Substitutions in a minibinder against a Porphyromonas pyrophosphokinase

The target is 2-amino-4-hydroxy-6-hydroxymethyldihydropteridine pyrophosphokinase from Porphyromonas crevioricanis.

Target sequence: MSTLCLGLGSNIGDRLNFLSQAVGYVREYADGLIEVSSVYRTQPLDFDTPNYFLNAVVLVYTERSLIDWLYFTQKVEREMGRTAKSVNKKYSDRIIDIDLLLYDRQEWHVCSPQALFIPHPEMHKRAFVLYPLAELFPDWVHPSLGYRVVELRDTLDRLSDERPVLIKDFSL

Starting binder sequence: QRIINALEFDAEDPEENARQIEEMLENGEVESPQEREFVRSLLRHPAEEFGGAFERLLERFFQ

Predicted structure:
């Protein structure tokens, strides 16, 4: 049994619905318990900017390998993009991002044939990752940095004014 | 916000995907033990789904 964390993001159209659909695919494929974070919005909250993100994370307790999940998440991104374009041609292929953030405390550095870096090399620099992750897995220790998620978040808070805002009264 | 770049398998052209992976393997672009394990594990999926070319890659490069 291993713990996988997926990062979810959407910045176009009905963002909450797209996040919910992605979680639905994950629930269907999952071979164990999943935990889903609250949804967070990128600051500043400017209603006139169409490029804001909604983000969440999913913890997956799984016997499936990291590579099984990589293949699956790529298929979901493609299928959701294809379906959205069939309804509205204005949508791009990227209505949803599903990123692999961590798999236990394993370290992966693959450059070819495609890039796979685990833990994700930017996760400790992104409030939209650390805030939802701290909600679900505050005591996870980053294998190379040696700090817990909450410590990484607190460090980032001192360096950046970015403060994701929790979306109230909504569950994925 | 995409954090990981990934090669996408195209269900409509699996032979081209297999050919691209073959070139990388032949050119020595998959060098480290972890990179080789990644490719071996990844190829299992398209080999099961599409057969043929991907099965031959596993046999040729990972036997």
């Amino acid at each position: 049994m291993s713990t996988l964390c997926l990062g979810l993001g959407s910045n176009i159209g009905d963002r909450l619905n797209f996040l919910s659909q992605a979680v639905g695919y994950v629930r269907e494929y999952a071979d164990g318990l999943i935990e889903v974070s609250s949804v967070y919005r990128t600051q500043p909250l400017d209603f006139d900017t169409p490029n804001y993100f909604l983000n969440a994370v999913v913890l997956v307790y799984t016997e499936r390998s990291l590579i099984d999940w990589l293949y699956f998440t790529q298929k979901v991104e493609r299928e959701m993009g294809r379906t959205a374009k069939s309804v509205n041609k204005k949508y791009s292929d990227r209505i949803i991002d599903i990123d692999l953030l961590l798999y236990d405390r394993q370290e992966w550095h693959v450059c070819s044939p495609q890039a796979l870096f685990i833990p994700h090399p930017e996760m400790h620099k992104r409030a939209f990752v650390l805030y939802p992750l701290a909600e679900l897995f505050p005591d996870w220790v980053h294998p190379s940095l040696g700090y817990r998620v909450v410590e990484l978040r607190d460090t980032l808070d001192r360096l950046s004014d970015e403060r994701p805002v929790l979306i109230k009264d909504f569950s994925l | 916000q995409r954090i990981i770049n990934a090669l996408e398998f195209d269900a409509e052209d699996p032979e081209e995907n297999a050919r691209q992976i073959e070139e990388m393997l032949e050119n020595g672009e998959v060098e480290s033990p972890q990179e080789r394990e990644f490719v071996r594990s990844l190829l299992r999926h398209p080999a099961e789904e599409f057969g043929g070319a991907f099965e031959r890659l596993l046999e040729r490069f990972f036997q």

All structures and binding changes here are computed predictions, not measurements.

Problem: The binder's loop residue Ala6 grazes target Gln74 and Gln114, while Glu35, in its second helix, packs against target Val110 and hydrogen-bonds to the Cys111 backbone. What does Ala6Val+Glu35Asp do to predicted affinity?

Solution: It reduces it, and no reliable complex emerges. The shorter aspartate may fall short of the target backbone. The starting binder remains the parent sequence, which changes only when a mutant improves on it.

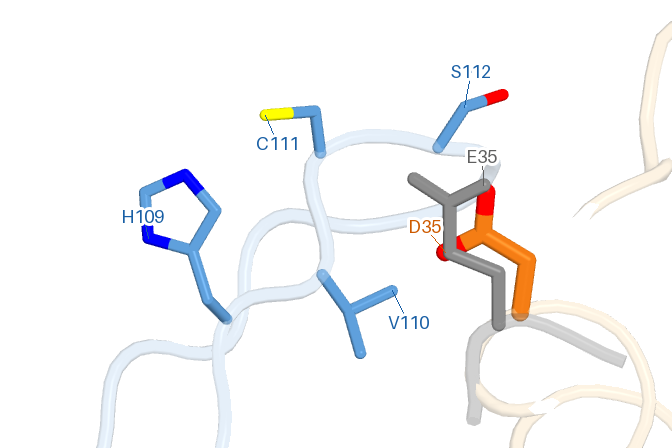
Glu35Asp beside target Val110 and Cys111, with the old side chain gray, the new one orange and target residues blue. Here and below, any dashes link polar atoms that lie close in one sampled model; the text goes by what most predictions agree on, which may be fewer bonds.

Problem: From those same contacts at Ala6 and Glu35, true or false: Ala6His+Glu35Asp is predicted to bind less well than the parent sequence?

Solution: True, and its placement is uncertain. Asp35 is the shared suspect, although both mutants also enlarge residue 6.

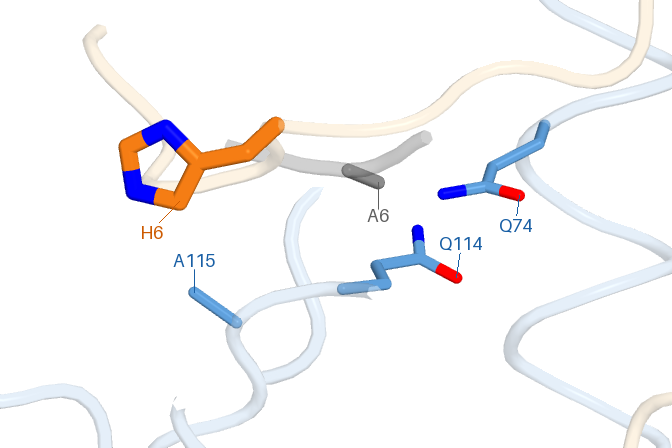
Ala6His near target Gln74, Gln114 and Ala115.

Problem: Binder Ile4 brushes target Ala115 and Phe117. In the second helix, His45 hydrogen-bonds to target Asp68 and packs against it and Tyr71, while Glu49 hydrogen-bonds to Tyr71. Ile4Val+His45Asn+Glu49Asp would impair modelled recognition. True?

Solution: True, it would be impaired. Without a dependable structure, the cause cannot be traced to any one shortened side chain.

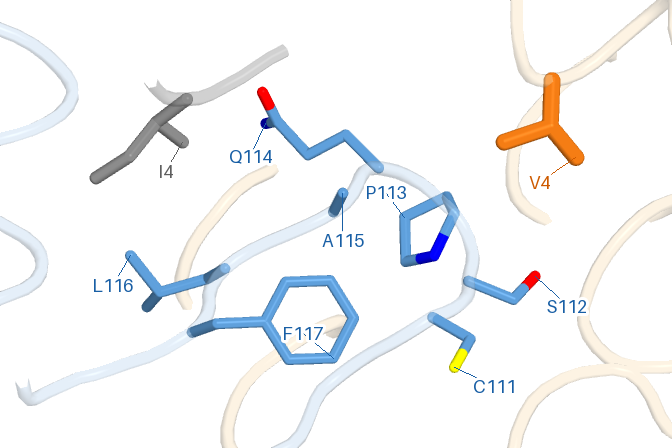
Ile4Val overlaid on the parent pose, near target Ala115 and Phe117.

Problem: Binder loop residues Leu7 and Glu29 make backbone hydrogen bonds to target Gln114 and Ser112, respectively, and Leu7 also packs there. Should Leu7Tyr+Glu29Arg be considered a predicted gain-of-binding mutant?

Solution: No, it is expected to lose binding, and it finds no clear position. Either the bulky ring or the charge reversal might disturb the fit against this target loop.

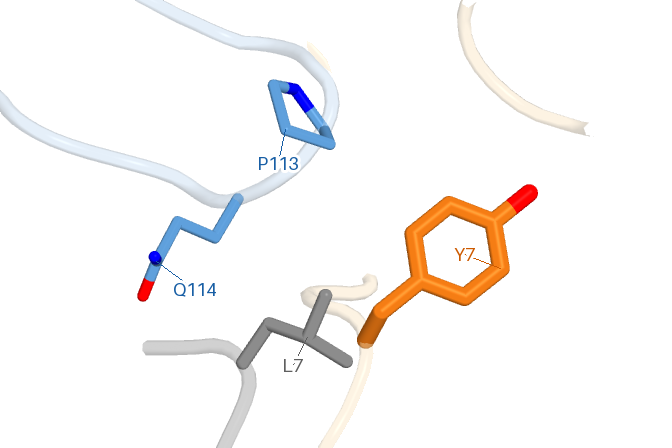
Leu7Tyr overlaid on the parent pose, beside target Pro113 and Gln114.

Problem: Binder Ile4 lies at the interface's edge, His45 contacts target Asp68 and Tyr71, and Pro46 rests against Tyr71. Does Ile4Val+His45Asn+Pro46Leu compromise predicted recognition?

Solution: No, it improves greatly, and this becomes the parent sequence. Asn45 keeps the Asp68 hydrogen bond, Asn45 and Leu46 pack against Tyr71, and Val4 makes no lasting contact. Binder Met24 gains target Ser112, though Glu35 loses its Cys111 bond. Replacing proline may steady the helix, since the other two substitutions fared poorly alongside Glu49Asp.

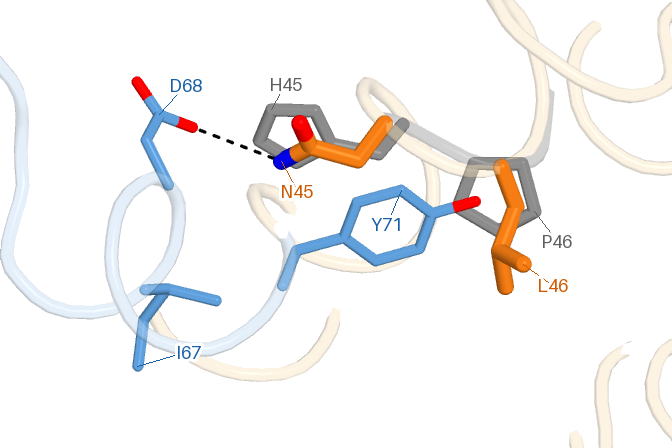
His45Asn+Pro46Leu beside target Asp68 and Tyr71.

Problem: Binder Ile3 packs against target Asp99 and His120, with a backbone hydrogen bond to Asp99, and Glu8 skims target Arg78. How would you describe the impact of Ile3Lys+Glu8Thr on predicted binding?

Solution: Strongly negative, most likely, with no trustworthy pose. Lysine may be a poor replacement for isoleucine's nonpolar packing.

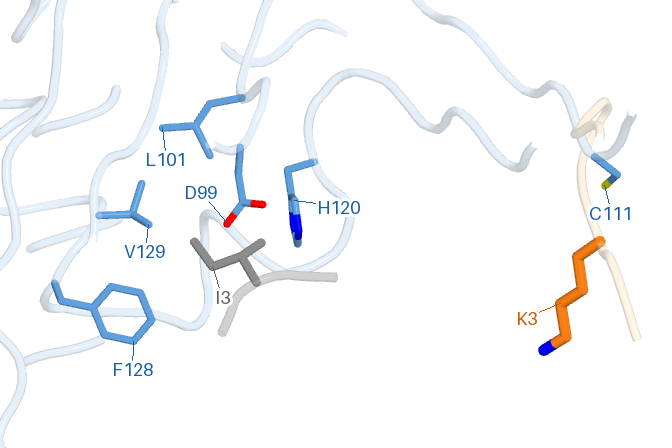
Ile3Lys overlaid on the parent pose, near target Asp99, His120 and Phe128.

Problem: Binder Ala6 grazes target Gln74, and Glu35 rests on Val110. Phe38, in the second helix, nestles among target Ile67, Leu70, Val110, Pro113, Gln114 and Leu116. What does Ala6Leu+Glu35Trp+Phe38Leu do to predicted affinity?

Solution: It reduces it sharply, leaving the complex uncertain. Leucine may underfill this largely hydrophobic pocket, and tryptophan may crowd its rim.

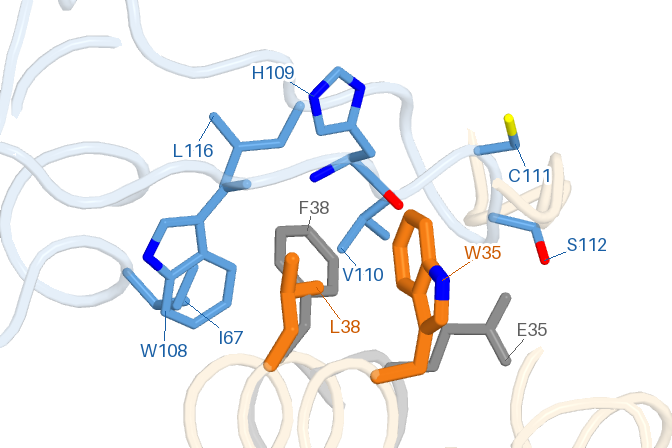
Phe38Leu+Glu35Trp overlaid on the parent pose, near target Ile67, Val110 and Leu116.

Problem: Binder Arg2 forms salt bridges with target Glu77 and Asp97 but sits near the positive Arg94; Val4 has no regular partner. True or false: Arg2Leu+Val4Tyr is predicted to bind less well than the parent sequence?

Solution: False; it is expected to bind about as well, and the parent stays. Leu2 packs against target Asp99, His120 and Phe128, and Tyr4 against Leu116 and His120. New packing and relief from repulsion may offset the lost salt bridges.

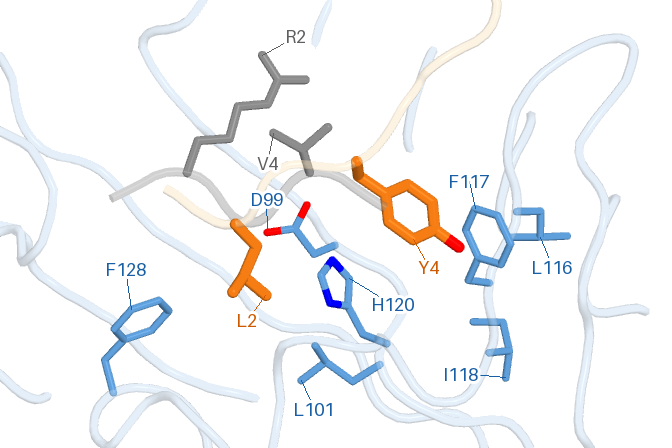
Arg2Leu+Val4Tyr near target Asp99, Leu116, His120 and Phe128.

Problem: Binder Ala6 and Glu37 lightly touch target Gln74 and Trp108, respectively, while Asn45 engages Asp68 and Tyr71. Ala6His+Glu37Asp+Asn45His would impair modelled recognition. True?

Solution: True, and severely; no convincing complex forms. His45 originally bonded to Asp68 too, so the contacts offer little explanation.

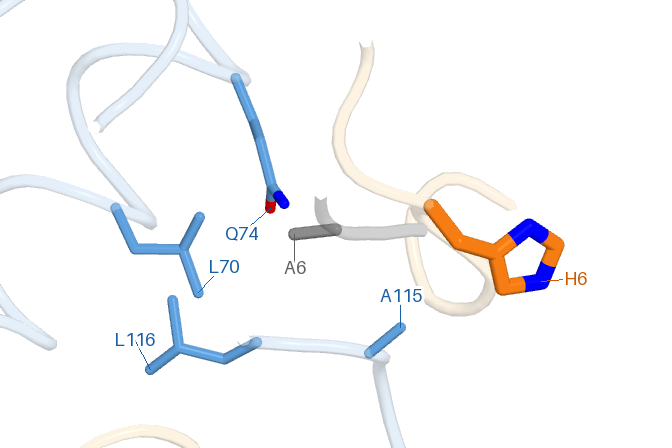
Ala6His near target Leu70, Gln74 and Leu116.

Problem: In the binder's second helix, Ser41 lies against target Ile67, and Glu49 hydrogen-bonds to Tyr71. Should Ser41Ala+Glu49Asp be considered a predicted gain-of-binding mutant?

Solution: Yes, it is expected to gain binding, and it becomes the parent sequence. Asp49 keeps the hydrogen bond, packs against Tyr71 and adds a salt bridge with target Lys75. Ala41 plausibly suits the nonpolar Ile67 and favors the helix. Asp49 appeared in a weaker mutant earlier, so its value may depend on its neighbors.

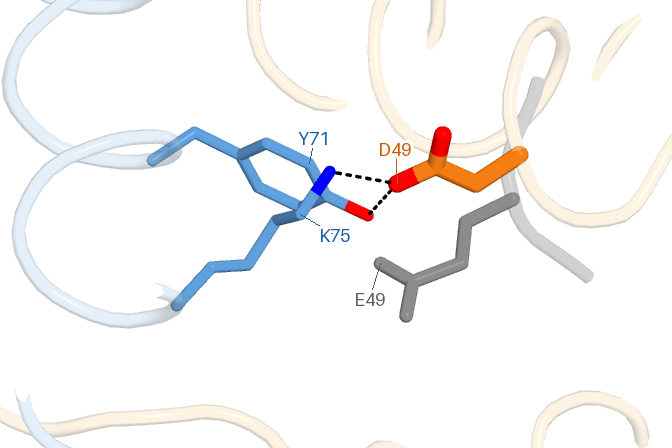
Glu49Asp beside target Tyr71 and Lys75.

Problem: Binder Glu8 has no stable contact, and Phe38 fills its pocket. Gln34, in the second helix, packs against target Trp108 and hydrogen-bonds to the Glu107 and His109 backbone. Does Glu8Arg+Gln34Asn+Phe38Tyr compromise predicted recognition?

Solution: Yes, badly. Arg8 gains a backbone hydrogen bond to target Gln114, but Asn34 loses its backbone partners and Tyr38 loses Leu70 and Gln114. Asparagine is probably too short, and a hydroxyl may be unwelcome in the pocket.

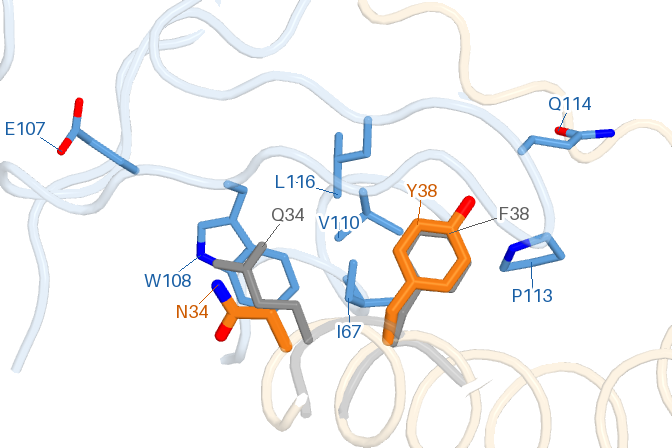
Phe38Tyr+Gln34Asn near target Ile67, Glu107, Trp108 and Leu116.

Problem: Binder Leu7 packs and bonds with target Gln114, Glu35 now only skirts Val110 and Ser112, and Asp49 holds Tyr71 and Lys75. How would you describe the impact of Leu7Phe+Glu35Ser+Asp49Glu on predicted binding?

Solution: Very negative, most likely. Phe7 loses the backbone hydrogen bond, Ser35 stays peripheral, and Glu49 keeps its polar contacts but stops packing against Tyr71. These modest losses only partly explain the drop.

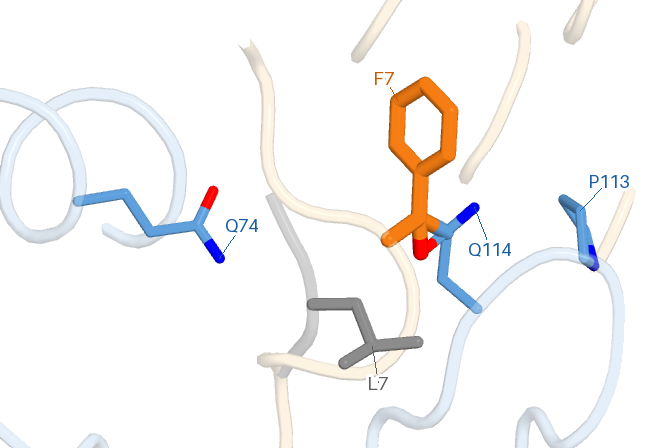
Leu7Phe beside target Gln74, Pro113 and Gln114.

Problem: Binder Ile3 rests on target His120, Leu7 on Gln114, and Gln34 bonds to the Glu107 and His109 backbone. What does Ile3Gln+Leu7Ser+Gln34Ile do to predicted affinity?

Solution: It lowers it steeply. Gln3 bonds to target Glu77 and Arg94 while binder Arg2 loses Glu77, and Ser7 shifts to target Gln74. Ile34 keeps Trp108, but its side chain cannot hydrogen-bond. The rearranged binder loop apparently fails to compensate.

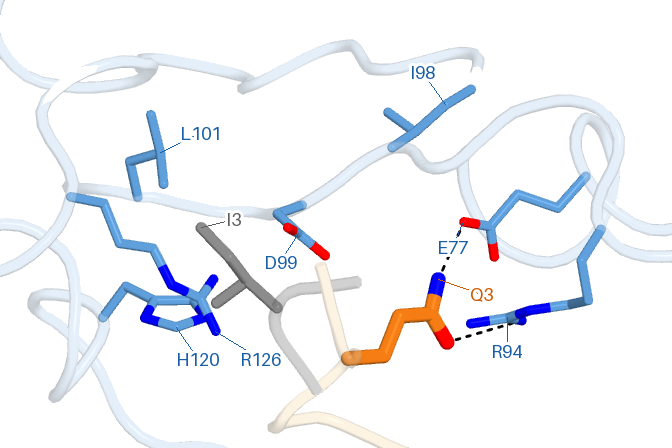
Ile3Gln near target Glu77, Arg94 and His120.

Problem: Binder Glu37 packs against target Trp108, Asn45 bonds to Asp68, and Phe50 grazes Tyr71. True or false: Glu37Ser+Asn45Asp+Phe50His is predicted to bind less well than the parent sequence?

Solution: True, far less well, with no settled pose. Asp45 would put a negative charge beside Asp68, a plausible source of repulsion.

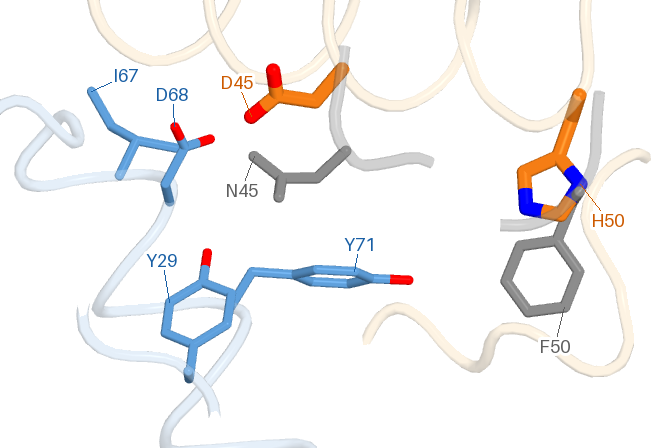
Asn45Asp+Phe50His near target Ile67, Asp68 and Tyr71.

Problem: Binder Ala11 makes no lasting contact, Gln34 bonds to the target backbone around Trp108, and Leu42 packs against target Tyr71. Ala11Asp+Gln34Thr+Leu42Phe would impair modelled recognition. True?

Solution: True, it would suffer. Asp11 gains a salt bridge with target Arg82, and Phe42 adds Ile67, Leu70 and Gln114. However, Thr34 loses the backbone bonds, and binder Ile3, Phe9 and Glu37 lose packing, which may outweigh those gains.

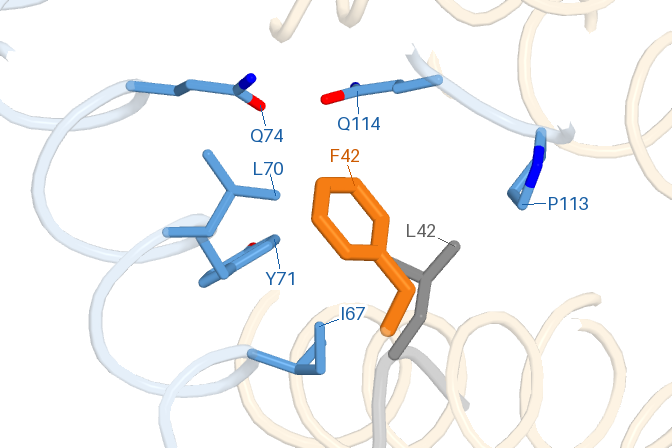
Leu42Phe among target Ile67, Leu70, Tyr71 and Gln114.

Problem: Binder Arg2 now pairs with target Glu77 and Asp99, Leu42 lies against Tyr71, and Asp49 pairs with Lys75. Should Arg2Gln+Leu42Asn+Asp49Arg be considered a predicted gain-of-binding mutant?

Solution: No, a large loss is expected, and its placement is unreliable. Arg49 may repel Lys75, and Asn42 gives up a hydrophobic surface. Arg2 was replaceable earlier, albeit with new packing to compensate.

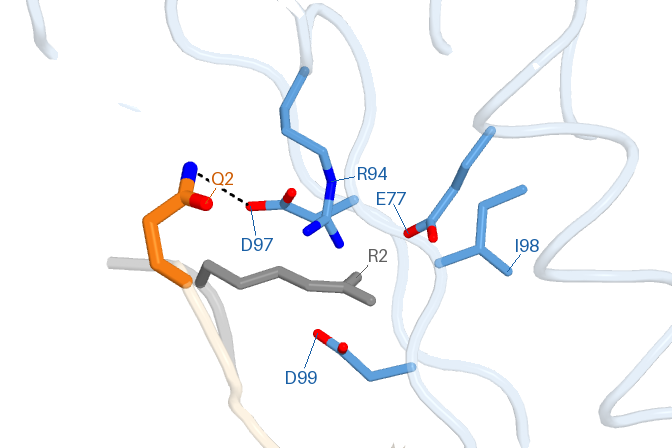
Arg2Gln near target Glu77, Arg94 and Asp99.

Problem: Binder loop residue Ser32 has no consistent target contact, and Val39, in the second helix, packs against target Pro113. Does Ser32Thr+Val39Ala compromise predicted recognition?

Solution: No, it improves, giving a new parent sequence. Thr32 stays clear of the target and Ala39 keeps Pro113. Binder Val30 now packs against target Ser112, and Glu35 bonds to the Cys111 and Ser112 backbone. The smaller alanine may let that target loop settle closer.

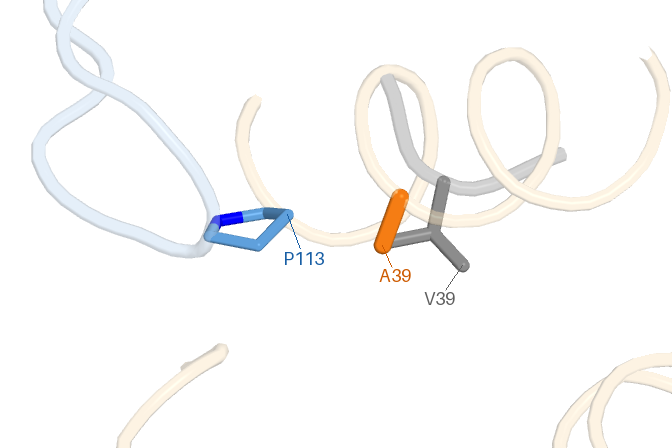
Val39Ala beside target Pro113.

Problem: Binder Val4 brushes target Ala115, and Gln34 still bonds to the Glu107 and His109 backbone. How would you describe the impact of Val4Ile+Gln34Glu on predicted binding?

Solution: Negative, most likely. Ile4 only grazes target His120. Glu34 keeps Trp108 but loses the backbone bonds, as does neighboring Glu35. Glutamate matches glutamine's length but lacks its amide hydrogen-bond donor, which probably matters here.

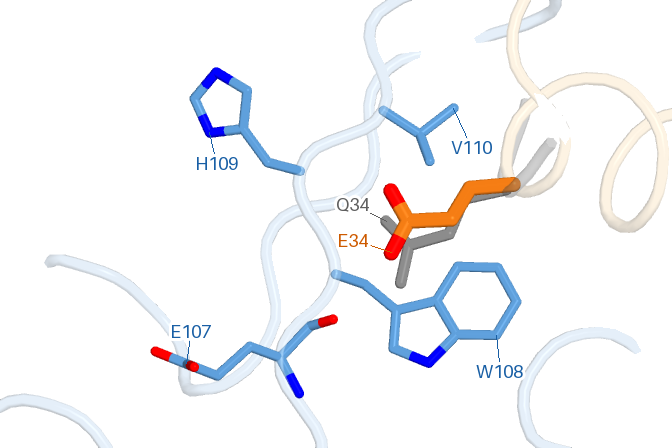
Gln34Glu beside target Glu107, Trp108 and His109.

The best design carries Ile4Val+Ser32Thr+Val39Ala+Ser41Ala+His45Asn+Pro46Leu+Glu49Asp. It is confidently modelled and predicted to bind far better than the starting binder.

Final binder sequence: QRIVNALEFDAEDPEENARQIEEMLENGEVETPQEREFARALLRNLAEDFGGAFERLLERFFQ

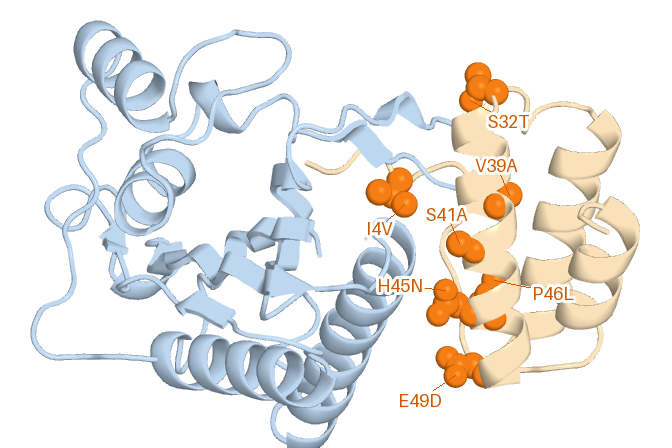
The final complex, with the target pale blue, the binder pale orange and side chains that differ from the start as orange spheres.

Because substitutions always come in groups, individual preferences are inferences. The predictions favor an interface carried by the binder's second helix, with Phe38 in the hydrophobic pocket lined by target Ile67, Leu70, Val110, Pro113 and Leu116. Gln34 and Glu35 supply polar groups long enough to reach the target backbone from Glu107 to Ser112, and small alanines at 39 and 41 fit against target Pro113 and Ile67.

Around target Tyr71, the predictions favor leucines at binder positions 42 and 46, a neutral Asn45 bonded to target Asp68, and Asp49 paired with target Lys75. Binder Arg44 adds a salt bridge to Asp68. In the binder's opening loop, Ile3 and Leu7 seem worth keeping, while positions 2 and 4 tolerate a joint change to hydrophobic packing. The predictions discourage replacing Gln34 or Phe38, shortening Glu35, enlarging Ala6, and placing like charges opposite target Asp68 or Lys75.